# Substitutions in an antibody Fv against a maleylpyruvate isomerase N-terminal domain

The surface this Fv covers is mostly helical, with hydrophobic patches set among charged and polar side chains. It belongs to a maleylpyruvate isomerase N-terminal domain-containing protein from Micrococcales. All structures and outcomes here come from computation, and none from experiment.

Target: MTEHASQLCRQAQARLMHRVVQLTDKDIRSPSLLPDWTVGHVLTHLARNADAHSRRLSGALHGRDVPKYESGQEQRRNEIQEGSTRSAREIIADLNVSMSHLEEIFTQCTSSRVA

Starting Fv: VH: QVQLQQSDAELVKPGASVKISCKASGYTYTKDESHWAKQKPEQGLEWIGYILEDLILLKYNEKFKGKATLTADKSSSTAYMQLNSLTSEDSAVYFCKRAYLDHWGQGTTLTVSS VL: DIQMTQSPASLSVSVGETVTITCRASENIIALLAWYQQKQGKSPQLLVYAAKRLDDGVPSRFSGSGSGTQYSLKINSLQSEDFGSYYCQHELGGQWTFGGGTRLEIK

The two are predicted to dock like this:
Amino acid sequence: MTEHASQLCRQAQARLMHRVVQLTDKDIRSPSLLPDWTVGHVLTHLARNADAHSRRLSGALHGRDVPKYESGQEQRRNEIQEGSTRSAREIIADLNVSMSHLEEIFTQCTSSRVA
Amino acid sequence: QVQLQQSDAELVKPGASVKISCKASGYTYTKDESHWAKQKPEQGLEWIGYILEDLILLKYNEKFKGKATLTADKSSSTAYMQLNSLTSEDSAVYFCKRAYLDHWGQGTTLTVSS
Amino acid sequence: DIQMTQSPASLSVSVGETVTITCRASENIIALLAWYQQKQGKSPQLLVYAAKRLDDGVPSRFSGSGSGTQYSLKINSLQSEDFGSYYCQHELGGQWTFGGGTRLEIK
Repeated sequence: MTEHASQLCRQAQARLMHRVVQLTDKDIRSPSLLPDWTVGHVLTHLARNADAHSRRLSGALHGRDVPKYESGQEQRRNEIQEGSTRSAREIIADLNVSMSHLEEIFTQCTSSRVA
Repeated sequence: QVQLQQSDAELVKPGASVKISCKASGYTYTKDESHWAKQKPEQGLEWIGYILEDLILLKYNEKFKGKATLTADKSSSTAYMQLNSLTSEDSAVYFCKRAYLDHWGQGTTLTVSS
Repeated sequence: DIQMTQSPASLSVSVGETVTITCRASENIIALLAWYQQKQGKSPQLLVYAAKRLDDGVPSRFSGSGSGTQYSLKINSLQSEDFGSYYCQHELGGQWTFGGGTRLEIK
């Protein structure tokens, strides 16, 4: 992991969050381009994908077999479905937190190499 | 109904340590950050840091490194903050909050008196 | 390290007046800013999130605005229950910084 990759990740996250913080509850319930998924499903999916990457990087950073995912695809689908019913505030907070975890893990990976 | 219940007020002597707890009940999302903040009487809020045990992720306000130690017990949905080498400057109300929740714990008053 | 500068530190005003509280961030926080109200002896209560979104149950006399580094909370037609302390907070990058607070008192 390089500082350039970390900086690009932060820039992409900032651009995404700038657009997401403007969404209302109505927008969250709106259909997405994906069949049967609302905007809320898509944003929850992005948050869970960030979590999955964070878990793998955290495990690598700490030399541990950190639990990667709960019980496979069915549980992930259920998490996305449950997450999609939340308010815009909850989904915005979820995505901000999930992406900030990923950014922080990247930062710690860079610091670990220096040490 | 989600509740954040913090441990009772503490009266301690300088030099001691104290461990404050924050238990979430009715809340099943375990991937949430547990944040802590300090508020001295008639003063503002000051962020201490957060822990997310699931990712082994700890972040401290630099001012509180060495003063505060954050831990968590995932099985009991409880976060802990230990404060070391207490002085009168540590006398304050300490709040916990989960990042996804609208509300805070009720606060734990710490009084350090000689 | 994002600094938050909140002003004014205190206001003495009458019921029915309109007040504006401001918060300046040292960097662009992309509207990831919250406003809290705190009554003496109580926990902070969320008023506004994402710079301008009212939390559920918050009276419409409250409004948030701003972008980039400049943010404001406006309270129209103050009510007796609005007196207390107000704090802004950014949440960008998982780090929290609070503004210094504004104590709103009855004249």

H: and L: mark the binder's heavy and light chains, each numbered sequentially, and unprefixed residues are the target's. The starting Fv is the first lead.

1. The combination of H:p.Lys31Gln, L:p.Ile30Ser and L:p.Tyr49Gln seems to hurt predicted binding. In the lead, H:Lys31 forms a salt bridge with Glu70, L:Ile30 rests against Ala14 and Met17, and framework L:Tyr49 lies against Arg89. The mutant cannot be placed reliably on the target. A charge and two packing side chains disappear together, so no single loss can be blamed.

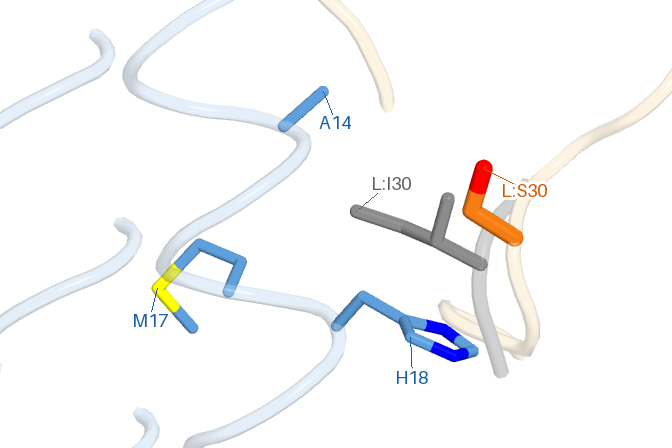
L:p.Ile30Ser laid onto the lead's pose near Ala14, Met17 and His18, with the old side chain gray, the new one orange and target residues blue. Here and below, any dashes link polar atoms that lie close in one sampled model; a bond that most other predictions lack is treated as absent in the text.

2. H:p.Leu52Gly is expected to weaken binding. The leucine, in CDR-H2, leans on His101, and the mutant has no trustworthy pose. Glycine frees the backbone as well as removing the side chain, so it may loosen a loop that carries much of the interface.

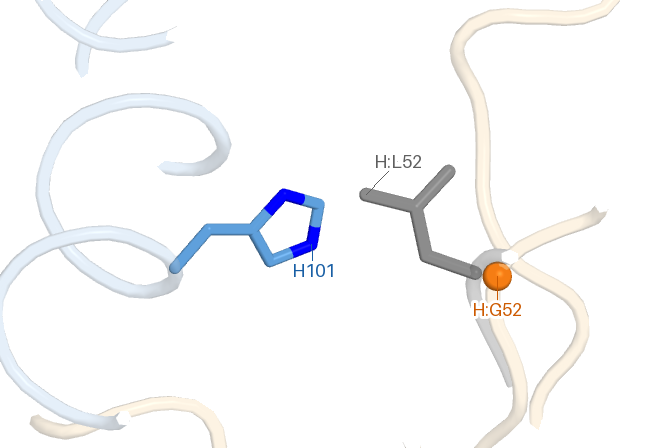
H:p.Leu52Gly beside His101.

3. Predicted binding after L:p.Arg53Lys is on par with that of the current lead. This CDR-L2 residue trades a hydrogen bond to the Gln22 backbone for one to the Leu23 backbone, and L:Gly94 gains a backbone hydrogen bond to Ser100. Either long, basic donor apparently suits this stretch of main chain.

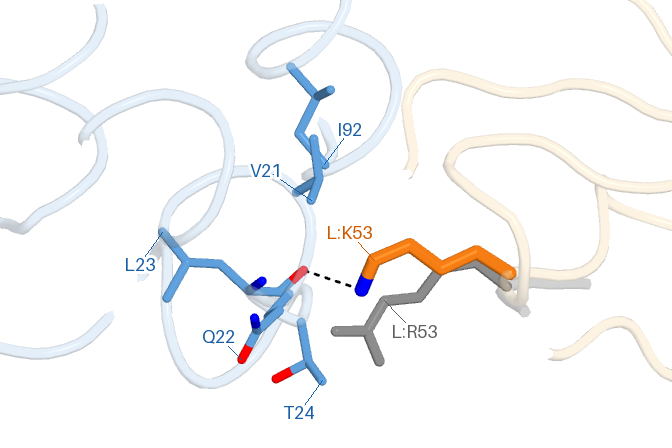
L:p.Arg53Lys with Val21, Gln22, Leu23, Thr24 and Ile92.

4. H:p.Tyr50Leu leaves modelled binding about as it is. The CDR-H2 tyrosine only grazes His101 and Glu104, and leucine makes no lasting contact. Elsewhere, H:Tyr29 reaches Gly83 and Arg86, while H:Lys31 nears the like-charged Arg48. H:Leu52 leaves His101, H:Leu57 leaves Glu104, and H:Tyr100 loses its hydrogen bond to Asp94. Gains and losses may roughly cancel.

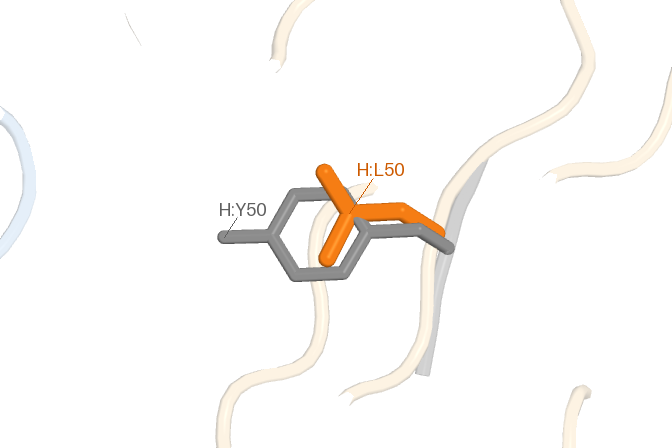
H:p.Tyr50Leu, with the old binder laid onto the new pose and no target residue near enough to draw.

5. The H:p.Ile56Leu mutant is predicted to be about as able to bind as the lead. In CDR-H2, isoleucine touches His62 and Arg64, whereas leucine keeps only His62. The L:Gly94 bond to Ser100 appears again. The Arg64 contact looks dispensable.

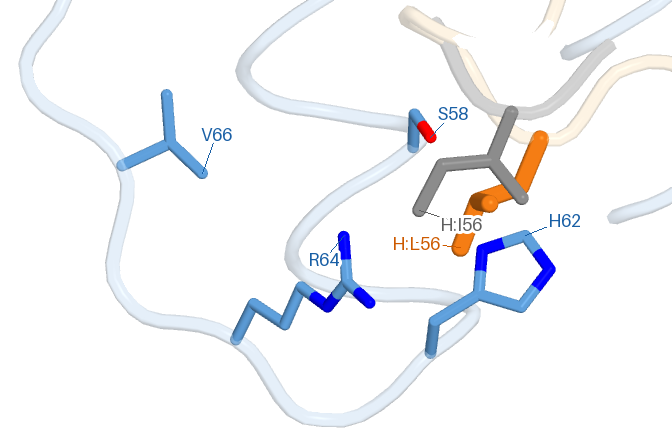
H:p.Ile56Leu with Ser58, His62, Arg64 and Val66.

6. Incorporating H:p.Lys31Val should hardly alter computed affinity. CDR-H1 gives up its salt bridge to Glu70, and valine merely brushes Asp51 and His101. Meanwhile H:Leu55 reaches Ile105, L:Arg53 reaches Thr24, and L:Gly94 bonds to Ser100. Either these compensate or the bridge is worth little, as is common for solvent-exposed ion pairs.

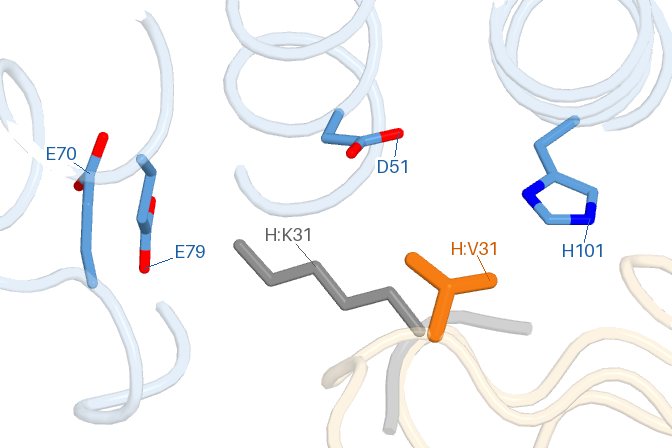
H:p.Lys31Val with Asp51, Glu70, Glu79 and His101.

7. L:p.Gly93Arg seems to help predicted binding. The CDR-L3 glycine only skims Asn96 and Ser100, but arginine extends to lie against Glu103. That reach toward an acidic side chain plausibly outweighs losing the salt bridge between H:Asp102 and Arg89 and bringing H:Lys31 near Arg48. The L:Gly94 bond also forms, though it brought no clear gain in earlier mutants. This becomes the current lead.

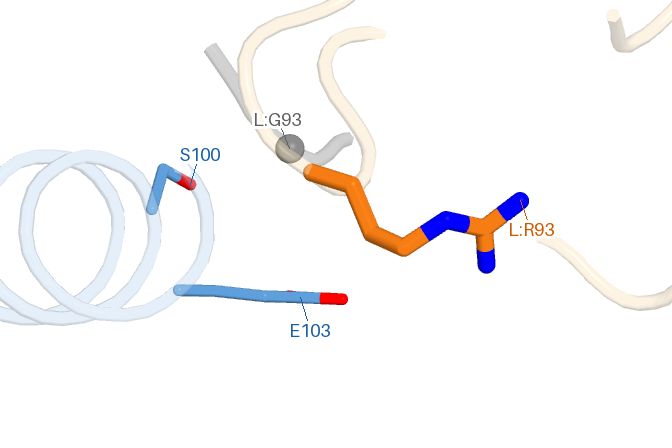
L:p.Gly93Arg with Ser100 and Glu103.

8. H:p.Leu52Asn is expected to improve binding. Asparagine has less contact with His101 than leucine had, so local packing does not explain the gain. The H:Asp102 bridge to Arg89 returns, although L:Arg93 now sits near the like-charged Arg10. Given the glycine result, position 52 may need a side chain to shape the loop, without needing a hydrophobic one. The asparagine is carried forward.

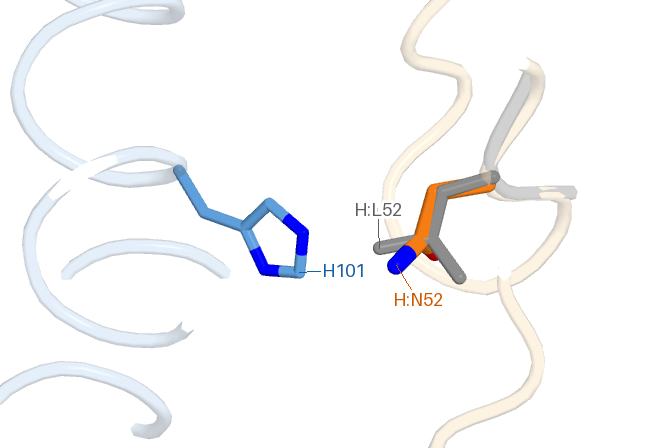
H:p.Leu52Asn beside His101.

9. After H:p.Ile56Val, modelled binding is on par with the current lead's. Like leucine, valine holds His62 and lets go of Arg64. All three aliphatic residues appear to serve, and isoleucine stays.

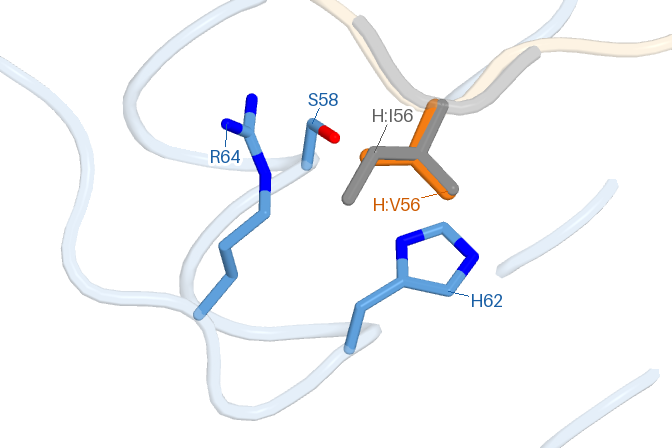
H:p.Ile56Val with Ser58, His62 and Arg64.

10. Together, H:p.Leu57Asn, H:p.Leu58Tyr and L:p.Arg53Tyr greatly weaken predicted binding. In the lead, H:Leu57 nestles against His101, Glu104 and Ile105, the H:Leu58 backbone bonds to Gln108, and L:Arg53 bonds to the Leu23 backbone. No dependable pose emerges for the mutant. A polar amide at the well-packed position 57 is a reasonable suspect, but either new ring could also be responsible.

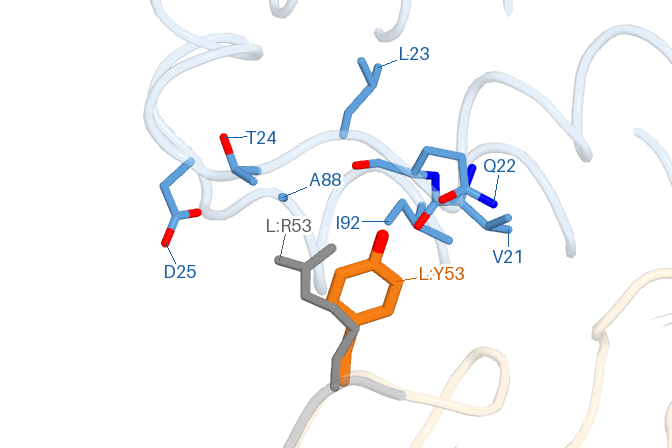
L:p.Arg53Tyr laid onto the lead's pose, with Val21, Gln22, Leu23, Thr24, Asp25, Ala88 and Ile92.

11. The L:p.Tyr49Arg mutant is predicted to be less able to bind. Arginine still lies against Arg89, but it puts a positive charge where a neutral ring met the target's cation, so repulsion is a likely cause. The H:Leu58 backbone bond to Gln108 is also lost.

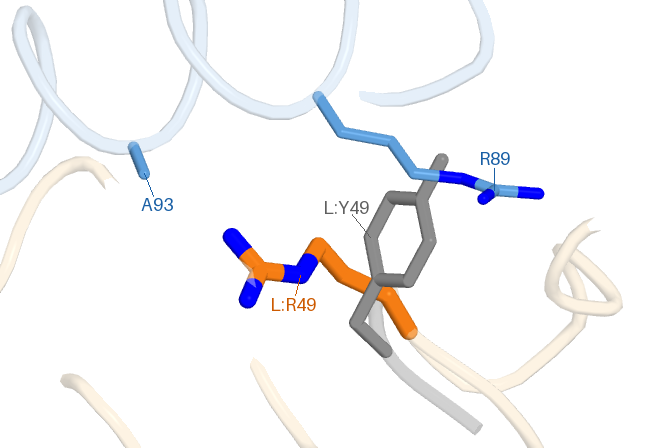
L:p.Tyr49Arg with Arg89 and Ala93.

12. Incorporating H:p.Tyr100Pro leaves expected affinity essentially unchanged. The CDR-H3 tyrosine covers Asp94 and Val97, and proline covers these plus Ala93. H:Lys31 gains contact with Val97 and H:Leu101 with Glu90, while the H:Asp102 bridge to Arg89 breaks and L:Arg93 escapes the charge of Arg10. A compact nonpolar ring seems sufficient here, but the lead keeps tyrosine.

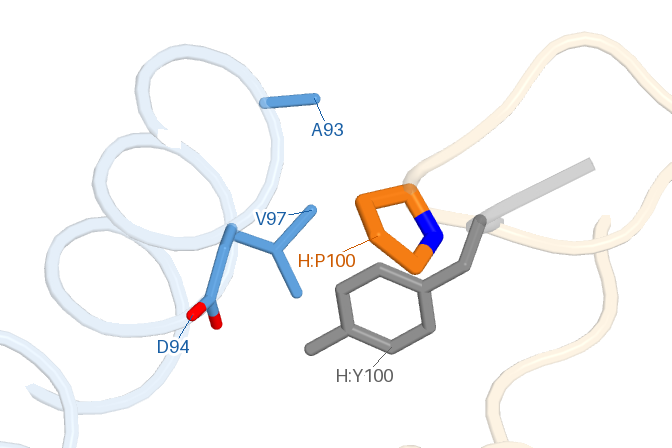
H:p.Tyr100Pro with Ala93, Asp94 and Val97.

13. The combination of H:p.Tyr100Ser, L:p.Ile30His and L:p.Leu32Gly seems to hurt predicted binding severely. H:Ser100 lets go of Asp94 and Val97. In CDR-L1, L:His30 only grazes Ala14 and His18, where isoleucine met Ala14 and Met17, and L:Gly32 abandons Met17, Val21 and Asn96. The backbone bonds to Gln108 and Ser100 also go, as does L:Arg93's packing against Arg10. Stripping so much nonpolar contact probably explains the drop, though the individual shares are unknown.

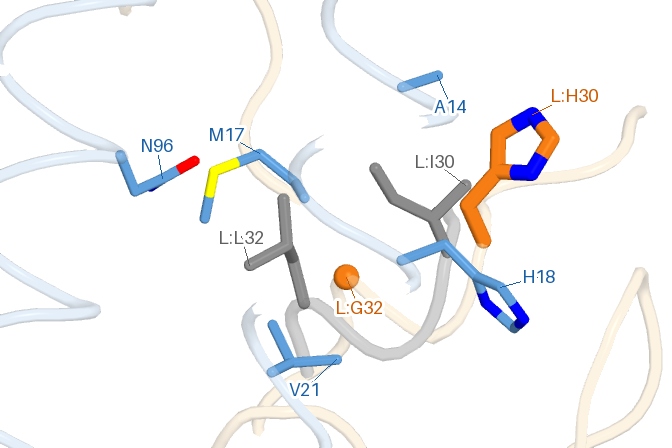
L:p.Ile30His and L:p.Leu32Gly with Ala14, Met17, His18, Val21 and Asn96.

14. Together, H:p.Glu33Asp, H:p.Asp54Tyr and H:p.Tyr100Pro are expected to improve binding greatly. In CDR-H1, H:Asp33 preserves the glutamate's hydrogen bond and packing with His101. H:Pro100 again covers Ala93, Asp94 and Val97, and H:Lys31 is no longer close to Arg48. In CDR-H2, H:Asp54 had no stable partner, whereas H:Tyr54 lies against Arg55 and Glu70, with a backbone hydrogen bond to the former and a hydrogen bond to the latter. Since proline alone was neutral, the tyrosine is the likeliest source of the gain, but no mutant isolates it. All three enter the lead.

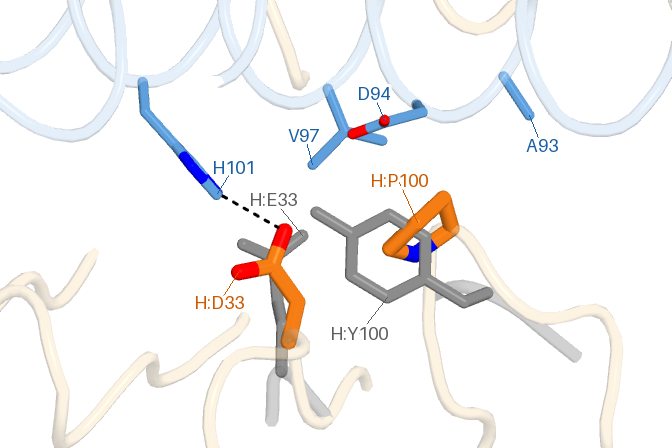
H:p.Tyr100Pro and H:p.Glu33Asp with Ala93, Asp94, Val97 and His101.

15. With L:p.Arg53Lys on this new background, predicted binding is on par with the current lead's. Lysine keeps the hydrogen bonds to the Val21 and Leu23 backbone and drops the contact with Thr24. Those bonds, more than the guanidinium group itself, seem to be what the site uses. Arginine stays.

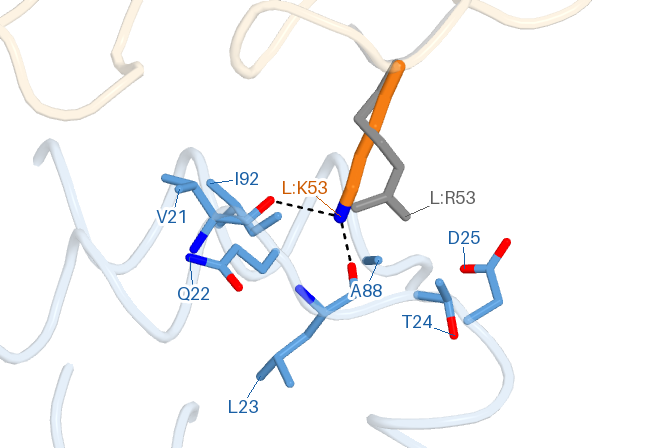
L:p.Arg53Lys with Val21, Gln22, Leu23, Thr24, Asp25, Ala88 and Ile92.

The best design is mutant 14, which carries H:p.Glu33Asp, H:p.Leu52Asn, H:p.Asp54Tyr, H:p.Tyr100Pro and L:p.Gly93Arg. Its interface is modelled with confidence, and its predicted binding is far better than that of the starting Fv.

Final Fv: VH: QVQLQQSDAELVKPGASVKISCKASGYTYTKDDSHWAKQKPEQGLEWIGYINEYLILLKYNEKFKGKATLTADKSSSTAYMQLNSLTSEDSAVYFCKRAPLDHWGQGTTLTVSS VL: DIQMTQSPASLSVSVGETVTITCRASENIIALLAWYQQKQGKSPQLLVYAAKRLDDGVPSRFSGSGSGTQYSLKINSLQSEDFGSYYCQHELRGQWTFGGGTRLEIK

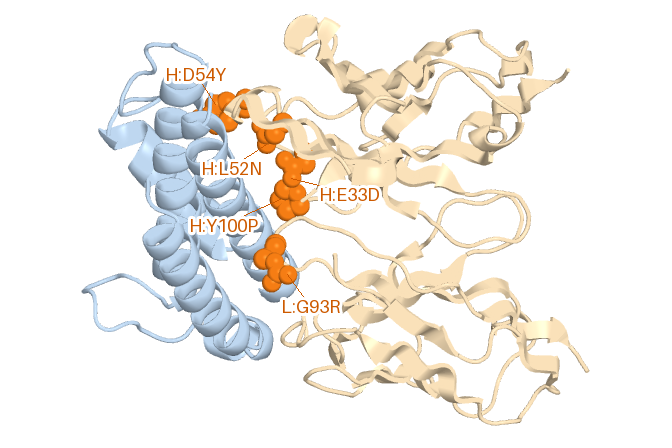
The final complex, with the target pale blue, the binder pale orange and side chains that differ from the start as orange spheres.

The predictions favor a binder that surrounds His101, with the carboxylate of H:Asp33 hydrogen-bonded to it and H:Leu55 and H:Leu57 packed alongside. H:Lys59 pairs with nearby Glu104, and the CDR-H2 backbone bonds to Arg55, Ser58 and Gln108. In that loop, the favored residues are asparagine at H:52, an aliphatic residue at H:56 against His62 and, with less certainty, tyrosine at H:54 against Arg55 and Glu70. Val97 accepts either tyrosine or proline at H:100.

On the light chain, the models favor nonpolar side chains at L:30 and L:32 over Ala14 and Val21, arginine or lysine at L:53, and arginine at L:93 reaching Glu103. Arg89 is best met by the neutral ring of L:Tyr49, with the acidic H:Asp102 and L:Asp55 nearby. The predictions argue against glycine at H:52, a positive charge facing Arg89, and combinations that swap several hydrophobic contacts for small or polar residues.